The starting design is a nanobody against a bacterial AraC/XylS-type helix-turn-helix protein. Residues are numbered sequentially along each chain, not by an antibody scheme.

Target: MLLSKSGDTLFNLADQEGRYGRIAAVLQEIHTNYSSTLNVADLANAANMSVSSFHTAFRNVTLESPIQYIKKVRLNKGRELICFQGKRVNEAADMVGYSSAAQFSREFKRQFNLAPKDAAHQAA

Starting binder: EVQLQASGGGLVQPGGSLRLSCAASGITISLYEMSWYRQAPGKQREVVATIFVDGYTRYQDSVEGRFTISRDMAKNTVYLQMNSLKPEDTAVYFCNAESVLTIGAEYWGQGTQVTVSS

The two are predicted to dock like this:
């Protein structure tokens, strides 16, 4: 009885810990490889989850969807490259995984309410 | 070919309601983060509401409680029900779809004008 009850409870807790551990591994993957080609379906598969379950679990841990989280990581790194490493806007966009400097600039402005070239000027 | 056809804008008095529609073709909306954005004259485009792949919804603070984003999978259509409209809601409203398969890949609909004035 104790093993059965404790086993079910421990299984449920271990299952939740396993999901959080899989999300933590995905976060490490994102922070290590943010500049590479990533897609959410592949991340969900790596976490052994459906796309829908992955979104729910990811948001429970990070408060963000996987797409928005990855974009924030990329844009924060892009700002660092521009403001503190002196990279040109197109170089920063490429280094953080954007295939289009125009898209990078739009999303940068959306996130920081400041165009990348203006951010570079303010840091100088 | 992906198309997002936004409609349902118009002129309404303060306190009125409108329902915007975004009919999608070339994609299955259940695999996309679907959002409504708006851009008022002289302002930057801003997100108003998002419905995520798992059905969770998120709203800009200024519209929460007044606006509702929803989707109809059978019609492949996303809606924005806008209630208790205020003059500051005046803007061009855009539908956006962001792919979960290719991060940063997104599609935009044509805007639909919403004007709230007495």
């Amino acid at each position: 009885m104790l093993l059965s009850k404790s086993g079910d409870t421990l299984f449920n807790l271990a299952d939740q810990e396993g999901r959080y551990g899989r999300i933590a591994a995905v976060l490490q993957e994102i922070h290590t490889n943010y500049s590479s080609t990533l897609n959410v379906a592949d991340l969900a598969n790596a976490a052994n989850m459906s796309v829908s379950s992955f979104h729910t679990a990811f948001r429970n841990v990070t408060l963000e969807s996987p797409i928005q989280y990855i974009k924030k990581v990329r844009l924060n790194k892009g700002r660092e490259l521009i403001c503190f490493q002196g990279k040109r806007v197109n170089e920063a966009a490429d280094m953080v995984g954007y295939s289009s400097a125009a898209q990078f600039s739009r999303e940068f402005k959306r996130q920081f309410n400041l165009a990348p070239k203006d951010a570079a000027h303010q840091a100088a | 070919e992906v198309q997002l056809q936004a409609s349902g804008g118009g002129l309404v008095q303060p306190g009125g309601s409108l329902r915007l529609s975004c009919a999608a073709s070339g994609i299955t909306i259940s695999l996309y983060e679907m959002s409504w954005y708006r851009q008022a004259p002289g302002k930057q485009r801003e997100v108003v509401a998002t419905i995520f792949v798992d059905g969770y919804t998120r709203y800009q603070d200024s519209v929460e409680g007044r606006f509702t984003i929803s989707r109809d999978m059978a019609k492949n259509t996303v809606y924005l029900q806008m209630n208790s409209l205020k003059p500051e809601d005046t803007a061009v409203y855009f539908c956006n779809a962001e792919s979960v398969l290719t991060i940063g890949a997104e599609y935009w609909g044509q805007g639909t004008q919403v004007t709230v004035s007495s």

All structures and changes in binding here are predicted, not measured.

The binder's CDR2 lies along target H55, R59, E64 and S65, while E33 in CDR1 hydrogen-bonds to target S65 and Q68. CDR3 covers target L38 to V40, I67 and I70, and forms salt bridges with target K71 and R110. This design is our first lead, and each step swaps binder residues in the current lead.

## Step 1: L101->D and A105->E

Binder L101 hydrogen-bonds through its backbone to target N39, and A105 grazes target Q103. Predicted engagement persists about unchanged, so the lead stays. D101 bonds to target N39 and the A41 backbone, E105 finds no steady partner, and binder V100 loses target V40. Gains and losses may cancel.

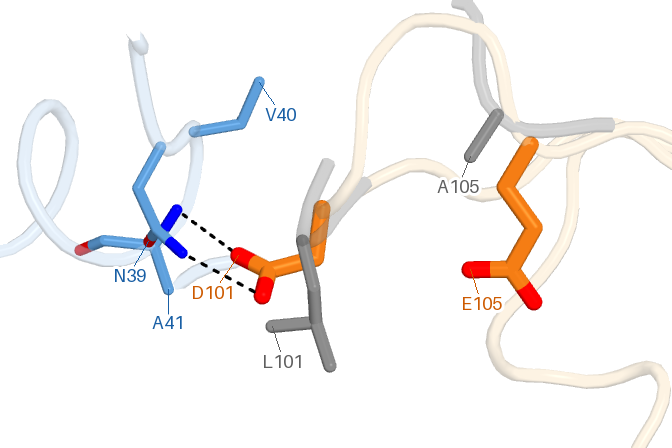
L101->D and A105->E near target N39, V40 and A41, with old side chains gray, new ones orange and target residues blue. In every panel, a dashed line is a polar contact in that particular model; the text follows the consensus of the predictions, so the two can differ.

## Step 2: V53->L

Binder V53 rests against target H55. With V53->L in place, the target is predicted to be engaged far worse than by the current lead. Leucine still meets H55, but binder D54 no longer does, and V100 loses its backbone bond to target V40. The longer side chain may unsettle both loops.

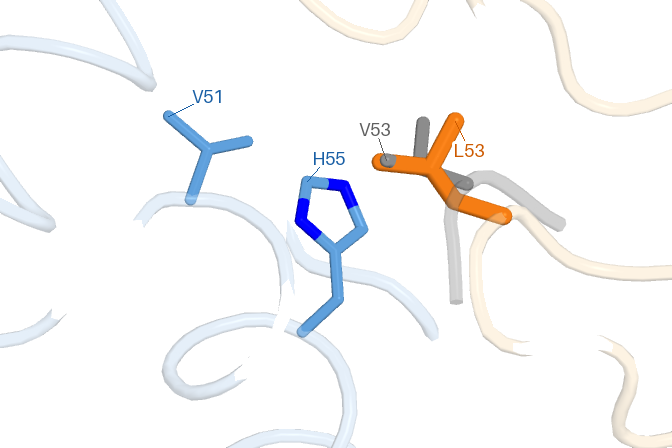
V53->L near target V51 and H55.

## Step 3: E33->D and V100->A

Binder E33 bonds to target S65 and Q68. V100 pairs backbones with target V40, and both touch target I67. The variant's computed association is favored, making it the current lead. Both smaller residues make only glancing contact, while binder L101 takes over the pairing with V40. That shift in CDR3 may help, but this step cannot separate the swaps.

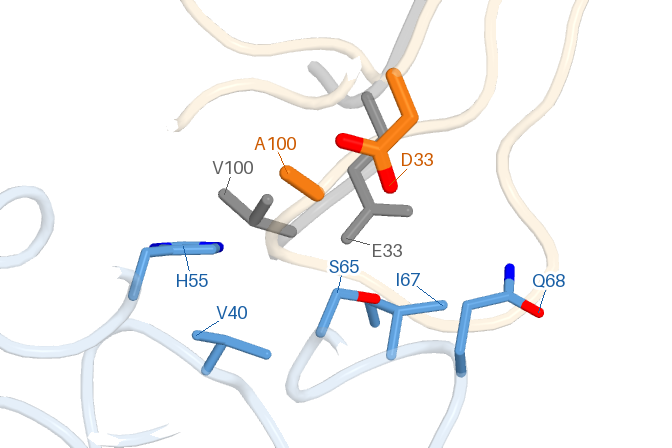
V100->A and E33->D near target V40, H55, S65, I67 and Q68.

## Step 4: A100->E

Binder A100 only brushes target V40, H55 and I67. With A100->E, the design is predicted to rank far below the current lead. E100 bonds to target H55 and S65 and lies against I67, but binder L101 loses its packing with V40. In this setting, the new bonds perhaps cost the loop its fit.

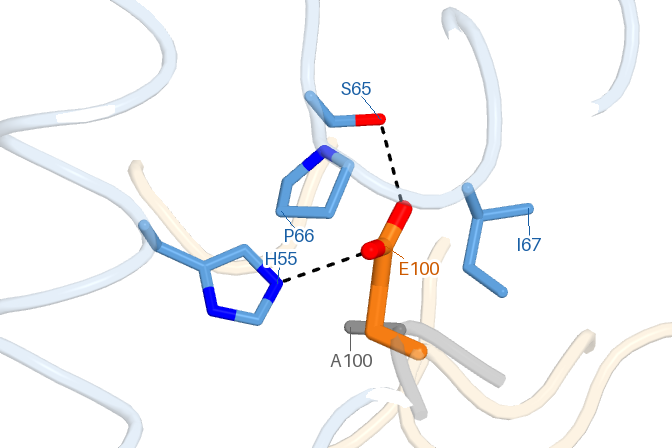
A100->E near target H55, S65, P66 and I67.

## Step 5: D54->E and R58->H

Binder D54 and R58 form salt bridges with target R59 and E64, respectively. Together the swaps severely impair predicted binding, and the variant cannot be placed reliably. Histidine is short and mostly neutral, and glutamate moves the acid outward, so either could disturb this charge pairing.

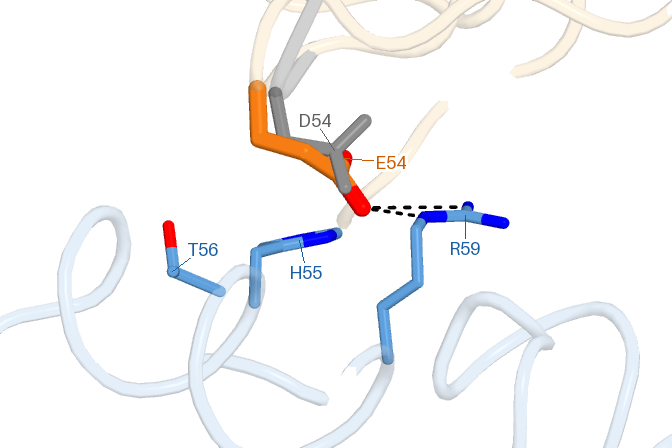
D54->E near target H55, T56 and R59.

## Step 6: F52->L and I103->Y

Binder F52 lies against target R59 and S65, and I103 against target I67 and I70. Modelled binding under these swaps is impaired. L52 loses S65, while Y103 reaches further, to target K71, R74 and Y98. The lost ring or the added bulk may be responsible; more contacts need not mean a better fit.

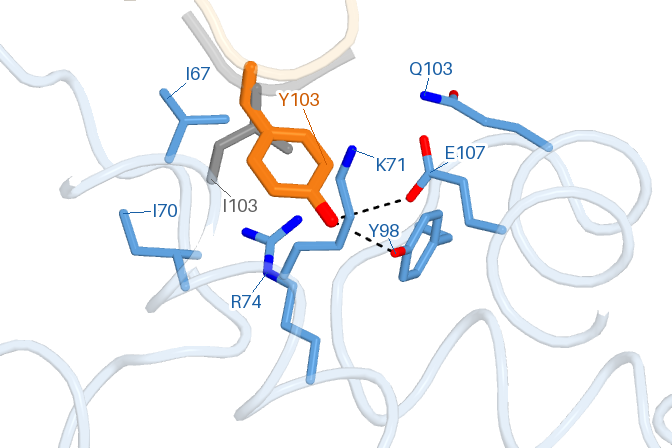
I103->Y near target I67, I70, K71, R74, Y98, Q103 and E107.

## Step 7: D33->F and E98->Q

Binder D33 skims target S65, and E98 forms a salt bridge with target K71. Predicted engagement wanes sharply, and no trustworthy binding arrangement emerges. Glutamine cannot keep the salt bridge, and phenylalanine brings a large nonpolar ring to a polar spot. Either could explain the drop.

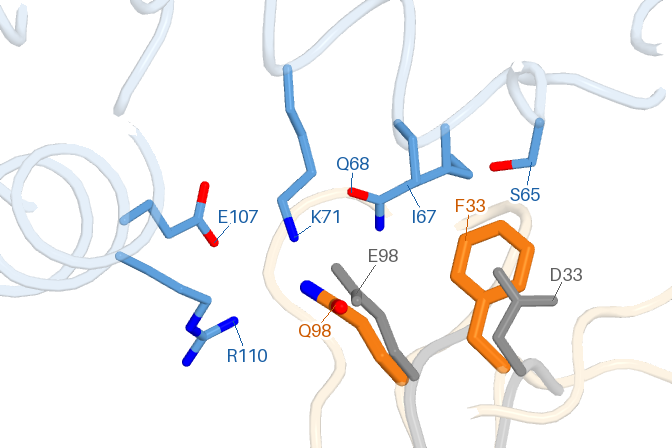
E98->Q and D33->F near target S65, I67, Q68, K71, E107 and R110, with the variant laid onto the earlier design's pose.

## Step 8: F52->Y and I103->P

Binder F52 touches target R59 and S65, and I103 covers target I67 and I70. With both swaps, the target is predicted to be engaged about as well as by the current lead, which stays. These contacts survive, and Y52 adds a hydrogen bond to target Q68. An aromatic ring at 52 with a compact nonpolar residue at 103 seems sufficient.

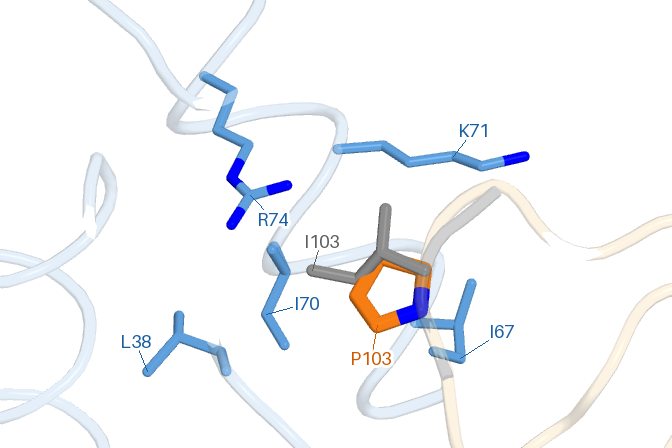
I103->P near target L38, I67, I70, K71 and R74.

## Step 9: L101->E

Binder L101 leans on target V40 and pairs with its backbone. The variant's computed association is on par with the current lead, so the swap is not kept. E101 retains the pairing and trades the packing for a bond to the target A41 backbone, suggesting that leucine's side chain is replaceable.

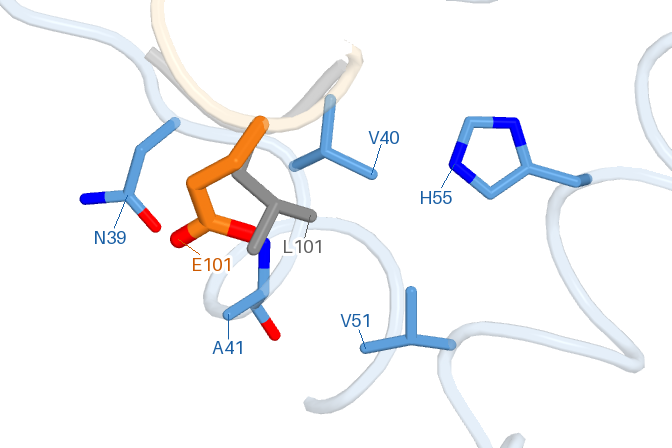
L101->E near target N39, V40, A41, V51 and H55.

## Step 10: D33->E

Binder D33 makes only slight contact with target S65. With D33->E, the design is predicted to rank higher, and it becomes the current lead. Glutamate restores the hydrogen bonds to target S65 and Q68, probably because its extra carbon supplies the reach. This points to V100->A as the helpful swap in step 3.

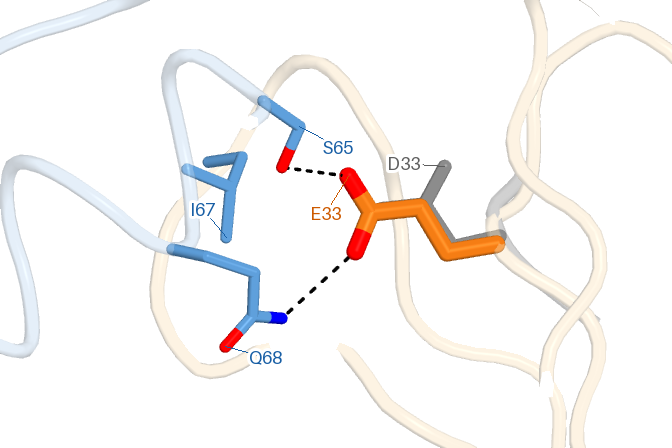
D33->E near target S65, I67 and Q68.

## Step 11: A100->V and A105->K

Binder A100 lightly touches target V40, H55 and I67, and A105 has no steady partner. This pair impairs predicted binding. V100 reclaims the backbone pairing with target V40 from binder L101, and K105 only grazes target Q103. Reversing the earlier loop shift may be the cost, though lysine could contribute.

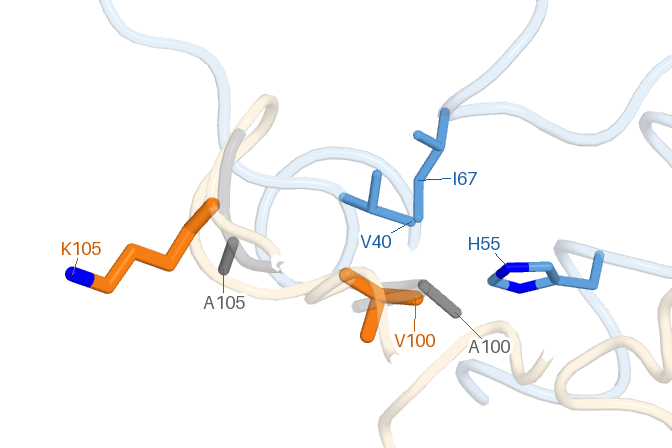
A100->V and A105->K near target V40, H55 and I67.

## Step 12: Y56->V and S99->E

Binder Y56 lies against target R59, and S99 brushes target I67. Modelled binding under these swaps is greatly impaired. Both contacts remain, though binder D54 loses its packing with R59. The contacts explain little, but valine does lack the aromatic face that suits an arginine.

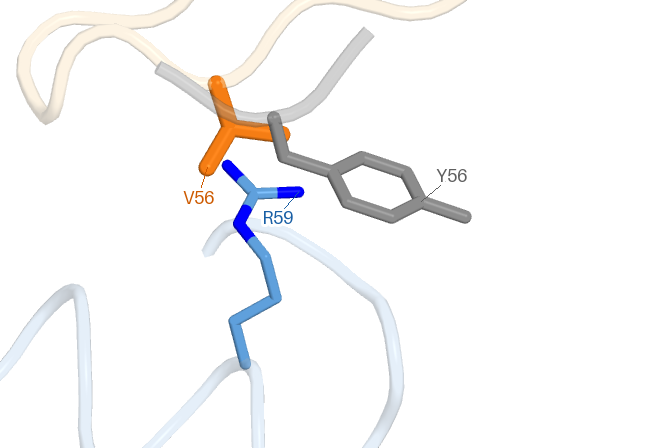
Y56->V near target R59.

## Step 13: A100->F and E106->W

Binder A100 sits loosely by target V40, H55 and I67, and E106 forms a salt bridge with target R110. Predicted engagement falls steeply, leaving the variant's placement uncertain. Two large rings arrive and an acid disappears, so crowding and lost charge pairing are both plausible.

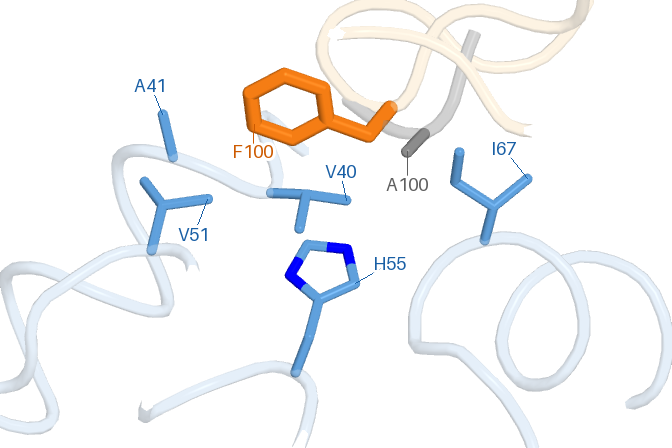
A100->F near target V40, A41, V51, H55 and I67.

## Step 14: A100->E and L101->E

Binder A100 skims target V40, H55 and I67, while L101 holds target N39 and V40. With both swaps, the target is predicted to be engaged better, and this variant becomes the current lead. E100 takes over the backbone pairing with V40, lies against V40 and I67, and bonds to H55. E101 keeps only faint contact.

Separately, these swaps were far worse (step 4) and neutral (step 9), but both were then tested alongside binder D33. The benefit may depend on their combination, on E33, or on both.

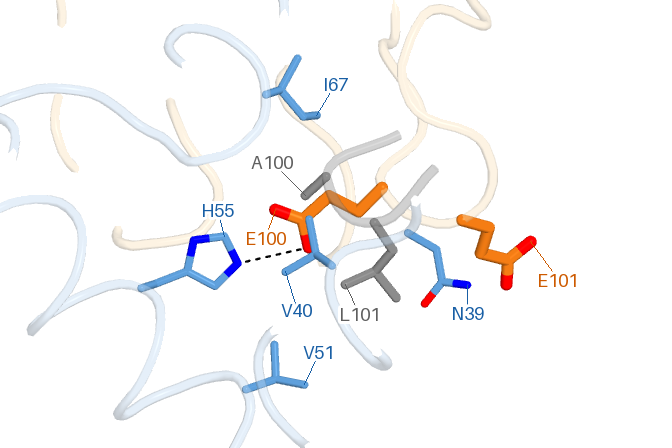
A100->E and L101->E near target N39, V40, V51, H55 and I67, with the old binder laid onto the new pose.

## Step 15: V53->L and R58->F

Binder V53 touches target H55, and R58 pairs with target E64. The variant's computed association is strongly disfavored, with no dependable placement on the target. V53->L already fared badly alone, so the added cost of removing the salt bridge is unknown.

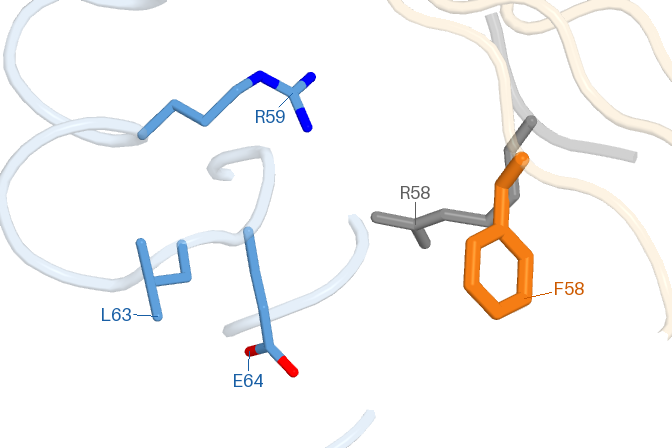
R58->F near target R59, L63 and E64.

## Step 16: E101->P and G104->K

Binder E101 grazes target L38 and N39, and the G104 backbone bonds to target Q103. With these swaps, the design is predicted to rank far below the current lead. P101 moves to target I67, I70 and K71, K104 has no steady partner, and binder E100 loses its H55 bond and backbone pairing with target V40. Adding proline and removing glycine both restrict the backbone, probably reshaping CDR3.

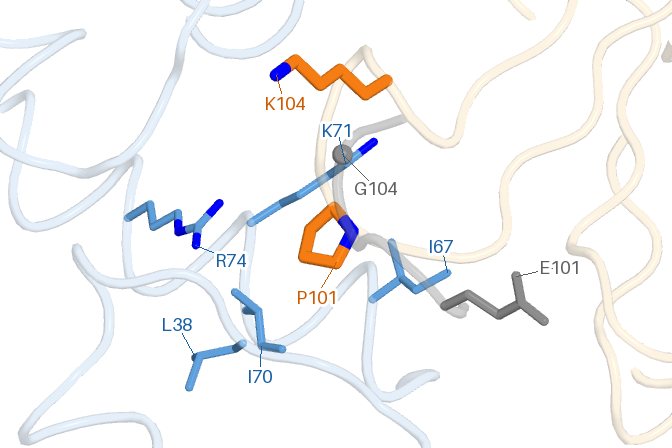
E101->P and G104->K near target L38, I67, I70, K71 and R74, with the old binder laid onto the new pose.

## Step 17: F52->Q and E100->Y

Binder F52 rests against target S65 and Q68, and E100 holds target V40, H55 and I67. This pair badly impairs predicted binding. Q52 bonds to target R59 but leaves Q68. Y100 spreads to target A41 and V51 but loses the H55 bond, and binder I103 loses its backbone pairing with target L38. Either the missing ring at 52 or the bulk at 100 may be to blame.

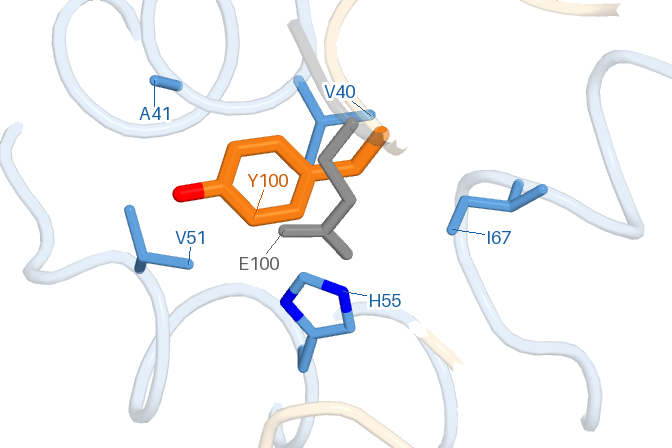
E100->Y near target V40, A41, V51, H55 and I67.

## What this target wants

The best design overall comes from step 14. It differs from the start by V100->E and L101->E, has a confidently modelled interface, and is predicted to bind far better.

Final binder: EVQLQASGGGLVQPGGSLRLSCAASGITISLYEMSWYRQAPGKQREVVATIFVDGYTRYQDSVEGRFTISRDMAKNTVYLQMNSLKPEDTAVYFCNAESEETIGAEYWGQGTQVTVSS

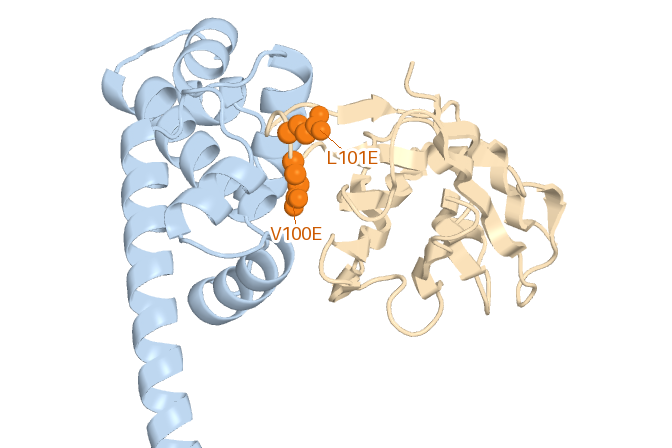
The final complex, with the target pale blue, the binder pale orange and side chains that differ from the start as orange spheres.

The predictions favor a CDR3 that pairs backbones with target L38 and V40 and covers target I67 and I70 with a compact nonpolar residue at binder position 103. Position 100 does best as glutamate when accompanied by E33 and E101, while alanine serves alongside L101. At 33, they favor glutamate, long enough to reach target S65 and Q68, and at 53, valine over leucine beside target H55.

The remaining preferences are less certain because they come from paired swaps. The predictions favor aromatic rings at binder 52 and 56, a flexible G104, and matched charges: binder D54 with target R59, binder R58 with target E64, binder E98 with target K71, and binder E106 with target R106 or R110. They disfavor variants that remove these charges, put large rings at 33, 100 or 103, or combine proline at 101 with the loss of G104.